Designing a minibinder for a bacterial transcriptional regulator

The target was a transcriptional regulator from the Terrabacteria group. Its binding site was mostly helical, with one short loop, and mixed hydrophobic side chains with charged ones.

Target sequence: MVSSVAKLTIEIPDELVGRLEPLQSRLPELLWRLLDNDPKQTTEQSKVNIGTVEIPEVYLEVLDFLIKRPTPEEIVGFKVSPHTQMRLQTLLEKNRSGSLTQIEIAELDVYEQLEHLMILLKARAREK

Starting 77-residue minibinder: MSRLERKLRRKARKIYRLLRKNGISEEVAEFVAKLHYEYMKPKVEEAEKNGEEDIPFLVPLFVSIEEAIEEIEKAKQ

The binder met this site through three helices and their connecting loops. All structures and binding outcomes here were computer predictions, not measurements. Each variant made one or two replacements in the best binder so far, called the reference.

With phenylalanine 57 changed to tryptophan and leucine 58 to tyrosine, the modelled complex seemed more tightly bound. Position 57 only grazed target Glu115, before and after. Tyr58 kept leucine's contacts with target Leu88, Glu112 and Glu115 and added Leu92 and Tyr111. The broader ring may have covered this patch better, although neither replacement was tested alone. Both entered the reference.

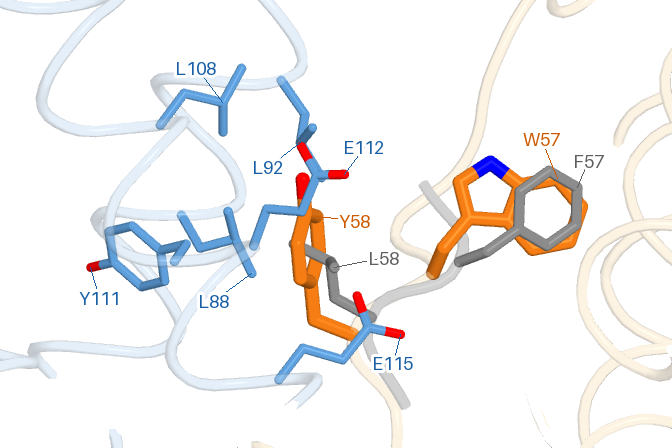
Binder Trp57 and Tyr58 near target Leu88, Leu92, Tyr111 and Glu115, with old side chains gray, new ones orange and target residues blue. Only one of the repeated predictions is pictured each time, with dashes for its possible hydrogen bonds; only those that persist from model to model count as bonds in the text.

For this binder, changing glycine 23 to tyrosine and valine 28 to glutamate hindered predicted binding. Tyr23, like glycine, scarcely reached target Glu127. Glu28 formed a salt bridge with target Arg126 but lost valine's contact with Ala123. It also lay against target Glu127, whose negative charge may have offset the attraction. The reference stayed unchanged.

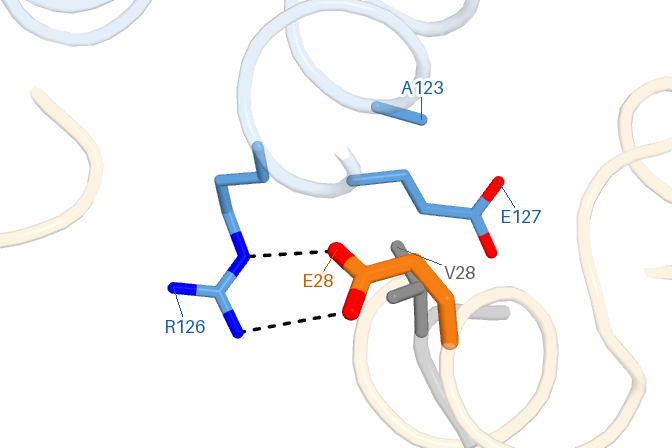
Valine 28 to glutamate, beside target Ala123, Arg126 and Glu127.

The variant combining tyrosine 58 to phenylalanine with phenylalanine 62 to tryptophan was predicted to bind more loosely. Of tyrosine's target partners, Phe58 retained only Leu92, while Trp62 left Gln85 and reached Val80 and Tyr111. Binder Lys11 also lost its salt bridge to target Glu115. The bulky tryptophan may have displaced its loop neighbor, and neither replacement was kept.

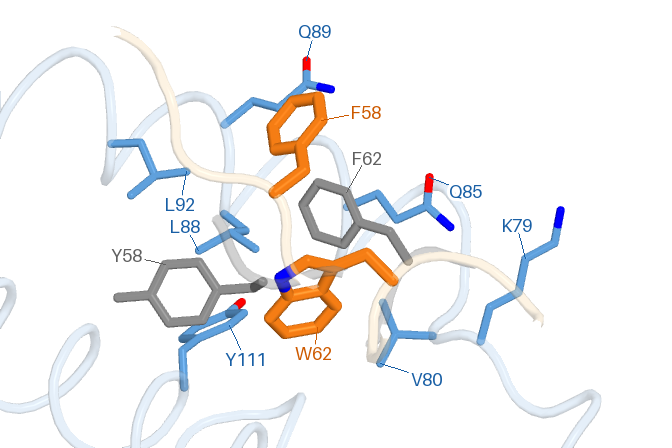
Binder replacements Phe58 and Trp62, with target Val80, Leu88, Leu92 and Tyr111.

Changing leucine 18 to tryptophan and serine 64 to tyrosine appeared to impair predicted binding severely. Leu18, in the first helix, had only brushed target His116, while Ser64 had rested against target Gly77. The variant could not be placed reliably on the target, so crowding by the two large rings remained a guess.

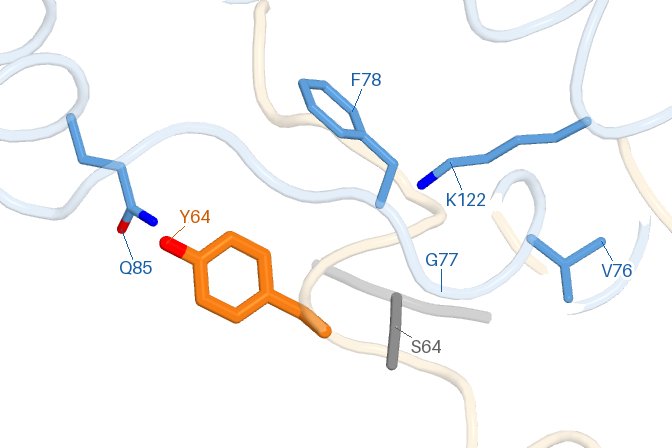
Serine 64 to tyrosine, overlaid on the reference pose near target Val76, Gly77 and Phe78.

Valine 59 to glutamate fell far below the reference in predicted binding. This loop valine had no consistent target partner, and the variant had no trustworthy bound structure, so contacts did not explain the loss. A charge here may have disturbed the shape of the largely hydrophobic loop.

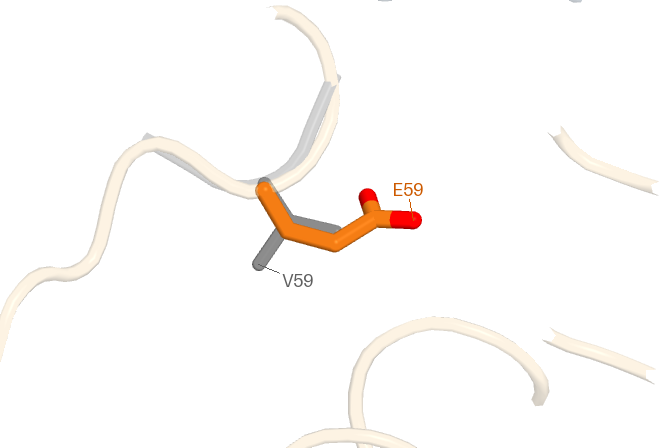
Valine 59 to glutamate, with no target residue near enough to draw.

With isoleucine 24 changed to arginine and proline 56 to asparagine, the modelled complex seemed much more loosely bound. Arg24 gained a salt bridge to target Glu127 but approached the positive charge of target Arg124, and nearby binder residues Asn22 and Ser25 each lost a hydrogen bond. Asn56 still touched target Leu92. Charge repulsion or the loss of proline's rigidity could have outweighed the new bridge.

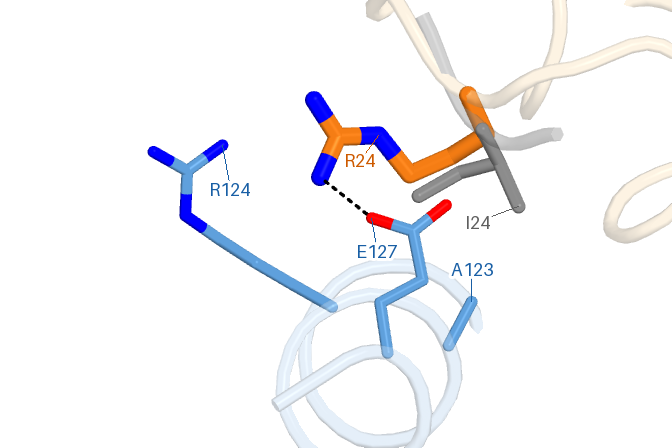
Isoleucine 24 to arginine, beside target Ala123, Arg124 and Glu127.

In this binder, isoleucine 55 to asparagine together with proline 60 to glycine greatly hindered predicted binding. Ile55 had only skimmed target Leu92, but Pro60 had nestled against target Glu115, Met118 and Ile119, its backbone hydrogen-bonded to Lys122. No reliable arrangement emerged for the variant. Glycine plausibly removed both contact surface and loop stiffness, though the replacements were not separated.

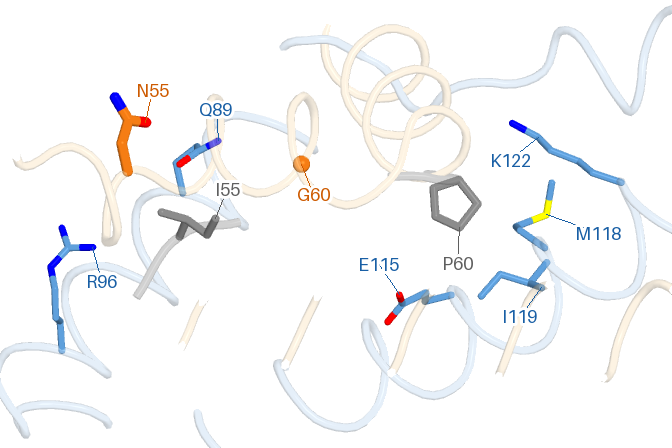
Binder replacements Asn55 and Gly60, overlaid on the reference pose near target Arg96, Glu115, Met118 and Lys122.

The variant changing isoleucine 65 to aspartate was predicted to bind more tightly. This third-helix position kept its backbone hydrogen bond to target Val76, while simple packing against target Lys122 gave way to salt bridges with both Lys122 and Arg126. A negative side chain apparently suited that positive pair, and Asp65 joined the reference.

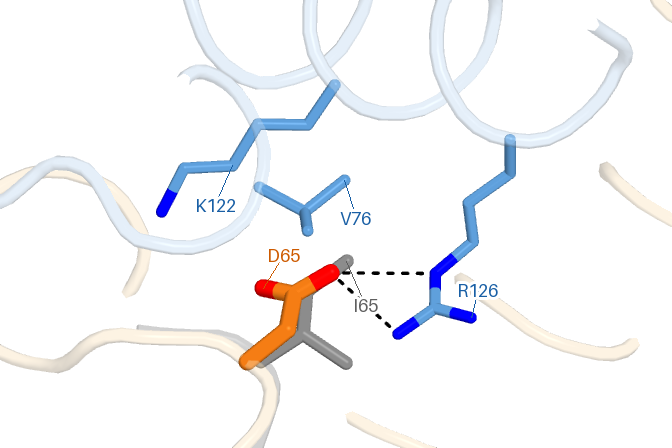
Isoleucine 65 to aspartate, with target Val76, Lys122 and Arg126.

Tyrosine 58 to phenylalanine, now alone, appeared to have essentially no effect on predicted binding. Phe58 reached the same target residues, suggesting that the ring mattered more than its hydroxyl. That cast suspicion on Trp62 in the earlier pairing, although the reference had since changed. Tyr58 stayed.

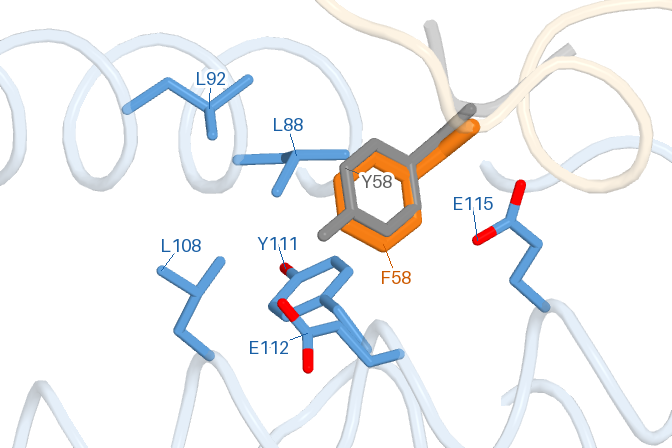
Tyrosine 58 to phenylalanine, among target Leu88, Leu92, Tyr111 and Glu115.

With leucine 61 changed to asparagine, the modelled complex seemed more loosely bound. Leu61 had touched target Val80 and Met118 and hydrogen-bonded to the Val80 backbone. Asn61 instead bonded to target Glu115, and the backbone link passed to binder Phe62. A polar amide was probably a poor substitute in this hydrophobic recess.

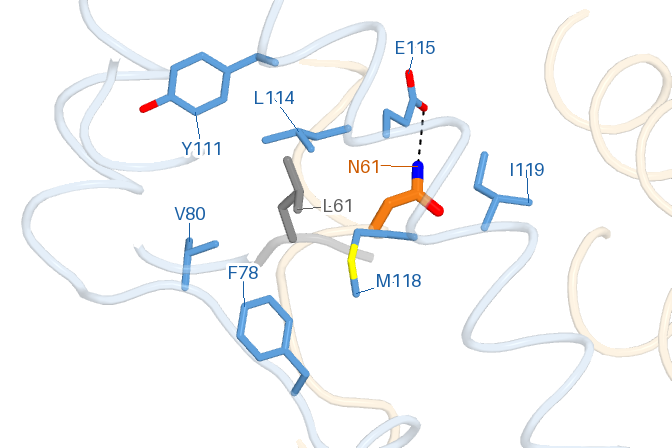
Leucine 61 to asparagine, near target Val80, Glu115, Met118 and Ile119.

For this binder, valine 32 to tyrosine helped predicted binding. From the second helix, valine had reached only target Ala123. Tyrosine also lay against target Lys122 and Arg126, hydrogen-bonding to the lysine's backbone and to the arginine. Its ring and polar tip seemed well matched to these partly greasy, partly polar residues, and it was carried forward.

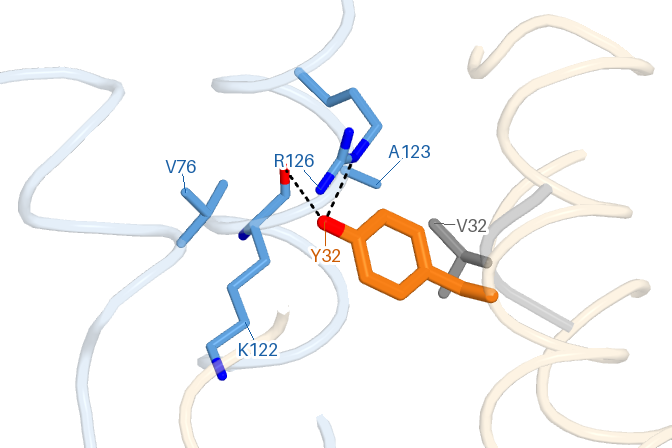
Valine 32 to tyrosine, beside target Lys122, Ala123 and Arg126.

Changing lysine 11 to asparagine and serine 64 to leucine appeared to impair predicted binding sharply. The shorter, neutral Asn11 lost the salt bridge to target Glu115. Leu64 left target Gly77 and only grazed Lys79, while binder Phe62 lost its hold on target Gln85. Either the missing charge or a shifted loop could have been responsible.

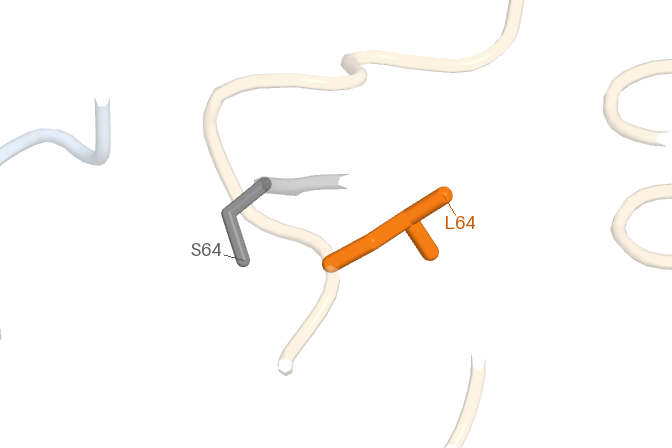
Serine 64 to leucine, with the old binder overlaid on the new pose and no target residue near enough to draw.

The variant combining glutamate 52 to arginine with phenylalanine 62 to isoleucine was predicted to bind more tightly. Position 52 had no lasting target contact in either form. Ile62 kept its contact and backbone hydrogen bond with target Gln85 but no longer reached Leu88. Target Met118 switched partners from binder Leu61 to Pro60. These shifts did not clearly explain the gain, but both replacements entered the reference.

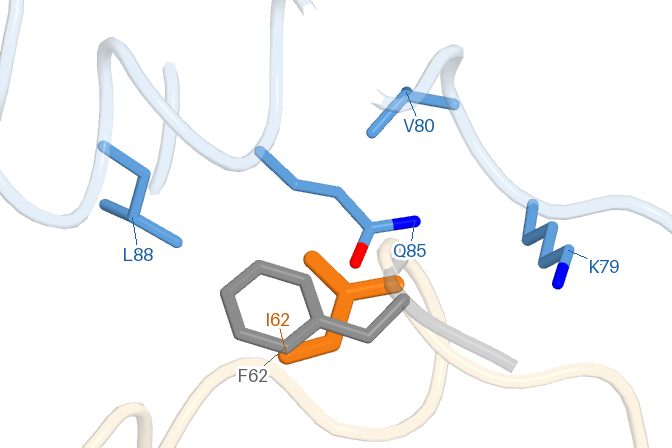
Phenylalanine 62 to isoleucine, near target Val80, Gln85 and Leu88.

Changing tyrosine 58 to leucine and leucine 61 to alanine appeared to weaken predicted binding greatly. Leu58 lost target Leu92 and Glu112. Ala61 preserved the backbone bond to target Val80 but gave up packing against Val80 and Leu114. Shrinking both side chains probably left hydrophobic space unfilled.

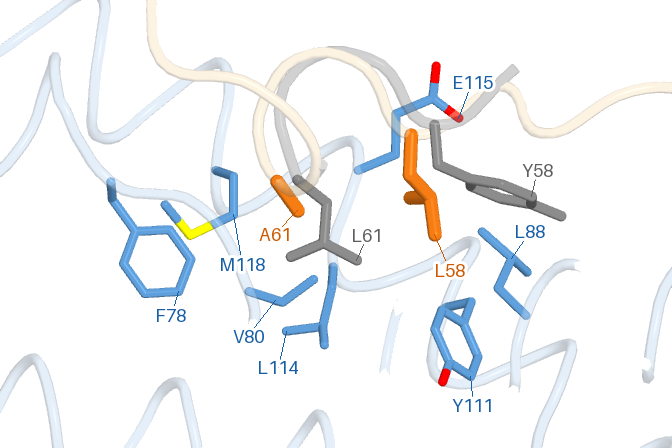
Binder replacements Leu58 and Ala61, with target Val80, Leu88, Tyr111 and Leu114.

Isoleucine 55 to valine, paired with aspartate 65 to leucine, underperformed the reference in predicted binding. Val55 lost only a glancing contact with target Leu92. Leu65 still held target Val76 but forfeited both salt bridges, and binder Tyr32 lost its hydrogen bond to target Arg126. The missing charge seemed the likelier cause.

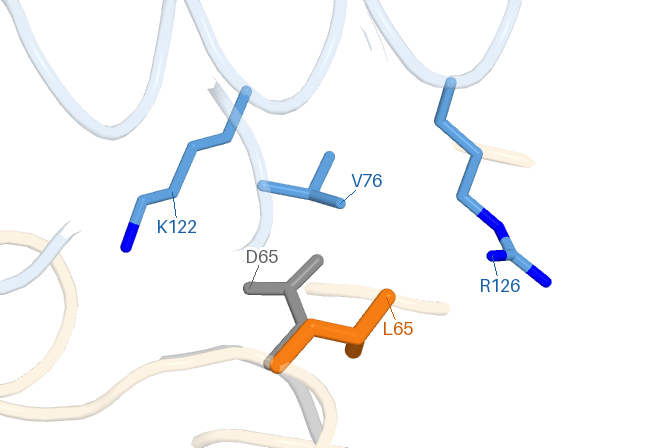
Aspartate 65 to leucine, with target Val76, Lys122 and Arg126.

With valine 59 changed to glutamine and isoleucine 62 to phenylalanine, the modelled complex seemed less tightly bound. Gln59 lost a faint contact with target Glu115, whereas Phe62 added target Val80 and Leu88. Extra contact was evidently no guarantee of improvement, and the loss could not be assigned to either replacement.

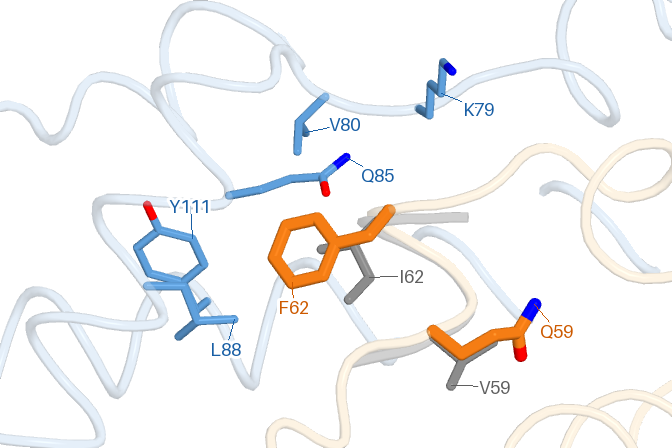
Binder replacements Gln59 and Phe62, with target Val80, Gln85 and Leu88.

For this binder, aspartate 65 to arginine strongly hindered predicted binding. The backbone bond to target Val76 survived, but the salt bridges vanished and a positive charge now sat near target Arg126, which also lost its hydrogen bond to binder Tyr32. This single replacement strengthened the case for a negative charge here.

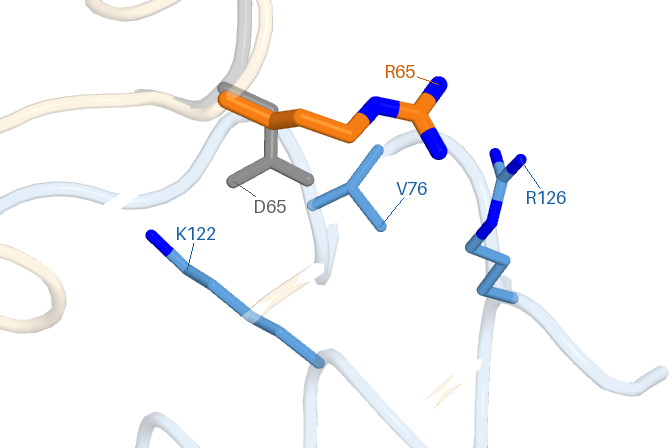
Aspartate 65 to arginine, beside target Val76, Lys122 and Arg126.

The variant changing both leucine 19 and aspartate 65 to alanine was predicted to bind far more loosely. Leu19 had covered target Ile119, Leu120 and Ala123, while alanine hardly reached Leu120. Ala65 lost its salt bridges and the backbone bond to target Val76. A hydrophobic anchor and a charged one had gone together, so their shares were unclear.

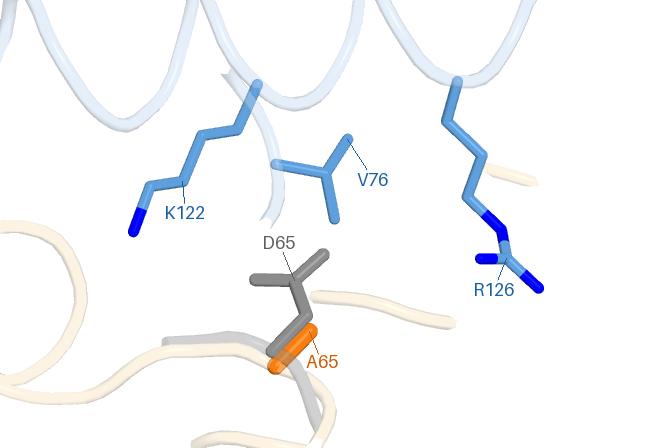
Aspartate 65 to alanine, near target Val76, Lys122 and Arg126.

Changing tyrosine 32 to methionine and leucine 61 to tyrosine appeared to impair predicted binding severely. Met32 lost the hydrogen bonds to target Lys122 and Arg126. Tyr61 made broad new contacts, including target Phe78 and Tyr111, but binder Tyr58 lost target Leu88, Leu92 and Tyr111. The larger ring may have gained its space at its neighbor's expense.

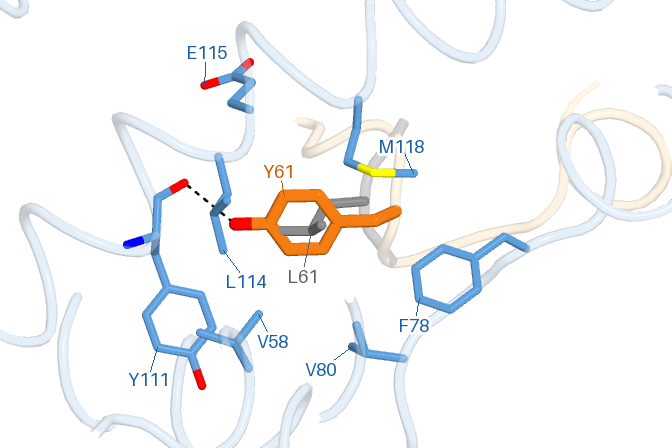
Leucine 61 to tyrosine, among target Phe78, Val80, Tyr111 and Leu114.

The best design overall carried Tyr32, Arg52, Trp57, Tyr58, Ile62 and Asp65. It was predicted to bind far better than the starting binder, with a confidently modelled interface.

Final sequence: MSRLERKLRRKARKIYRLLRKNGISEEVAEFYAKLHYEYMKPKVEEAEKNGREDIPWYVPLIVSDEEAIEEIEKAKQ

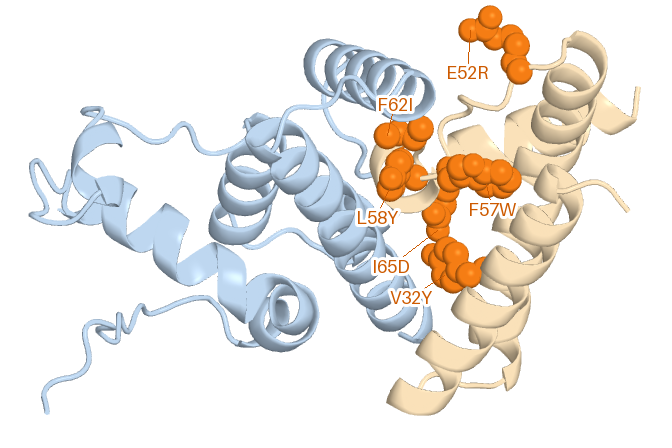
The final complex, with the target pale blue, the binder pale orange and the replaced side chains as orange spheres.

Against this target, the predictions favored a binder that engaged target Lys122 and Arg126 with a negative side chain at position 65 and a hydrogen-bonding aromatic at 32, each supported by a single replacement. In the binder's long loop, they favored an aromatic ring at 58, valine at 59, proline at 60, a medium-sized hydrophobic residue at 61, isoleucine at 62 and a small residue at 64, though much of that evidence came from paired replacements. Binder Leu19 and Ile24 supplied hydrophobic contact, Lys11 paired with target Glu115, and backbone hydrogen bonds held target Val76 and Val80.

The predictions disfavored removing or reversing the charge at binder position 65, or putting polar residues at 59 or 61. Variants that shrank hydrophobic anchors or added bulk at 61, 62 or 64 also fared poorly. A new salt bridge appeared most useful where no like charge sat beside it.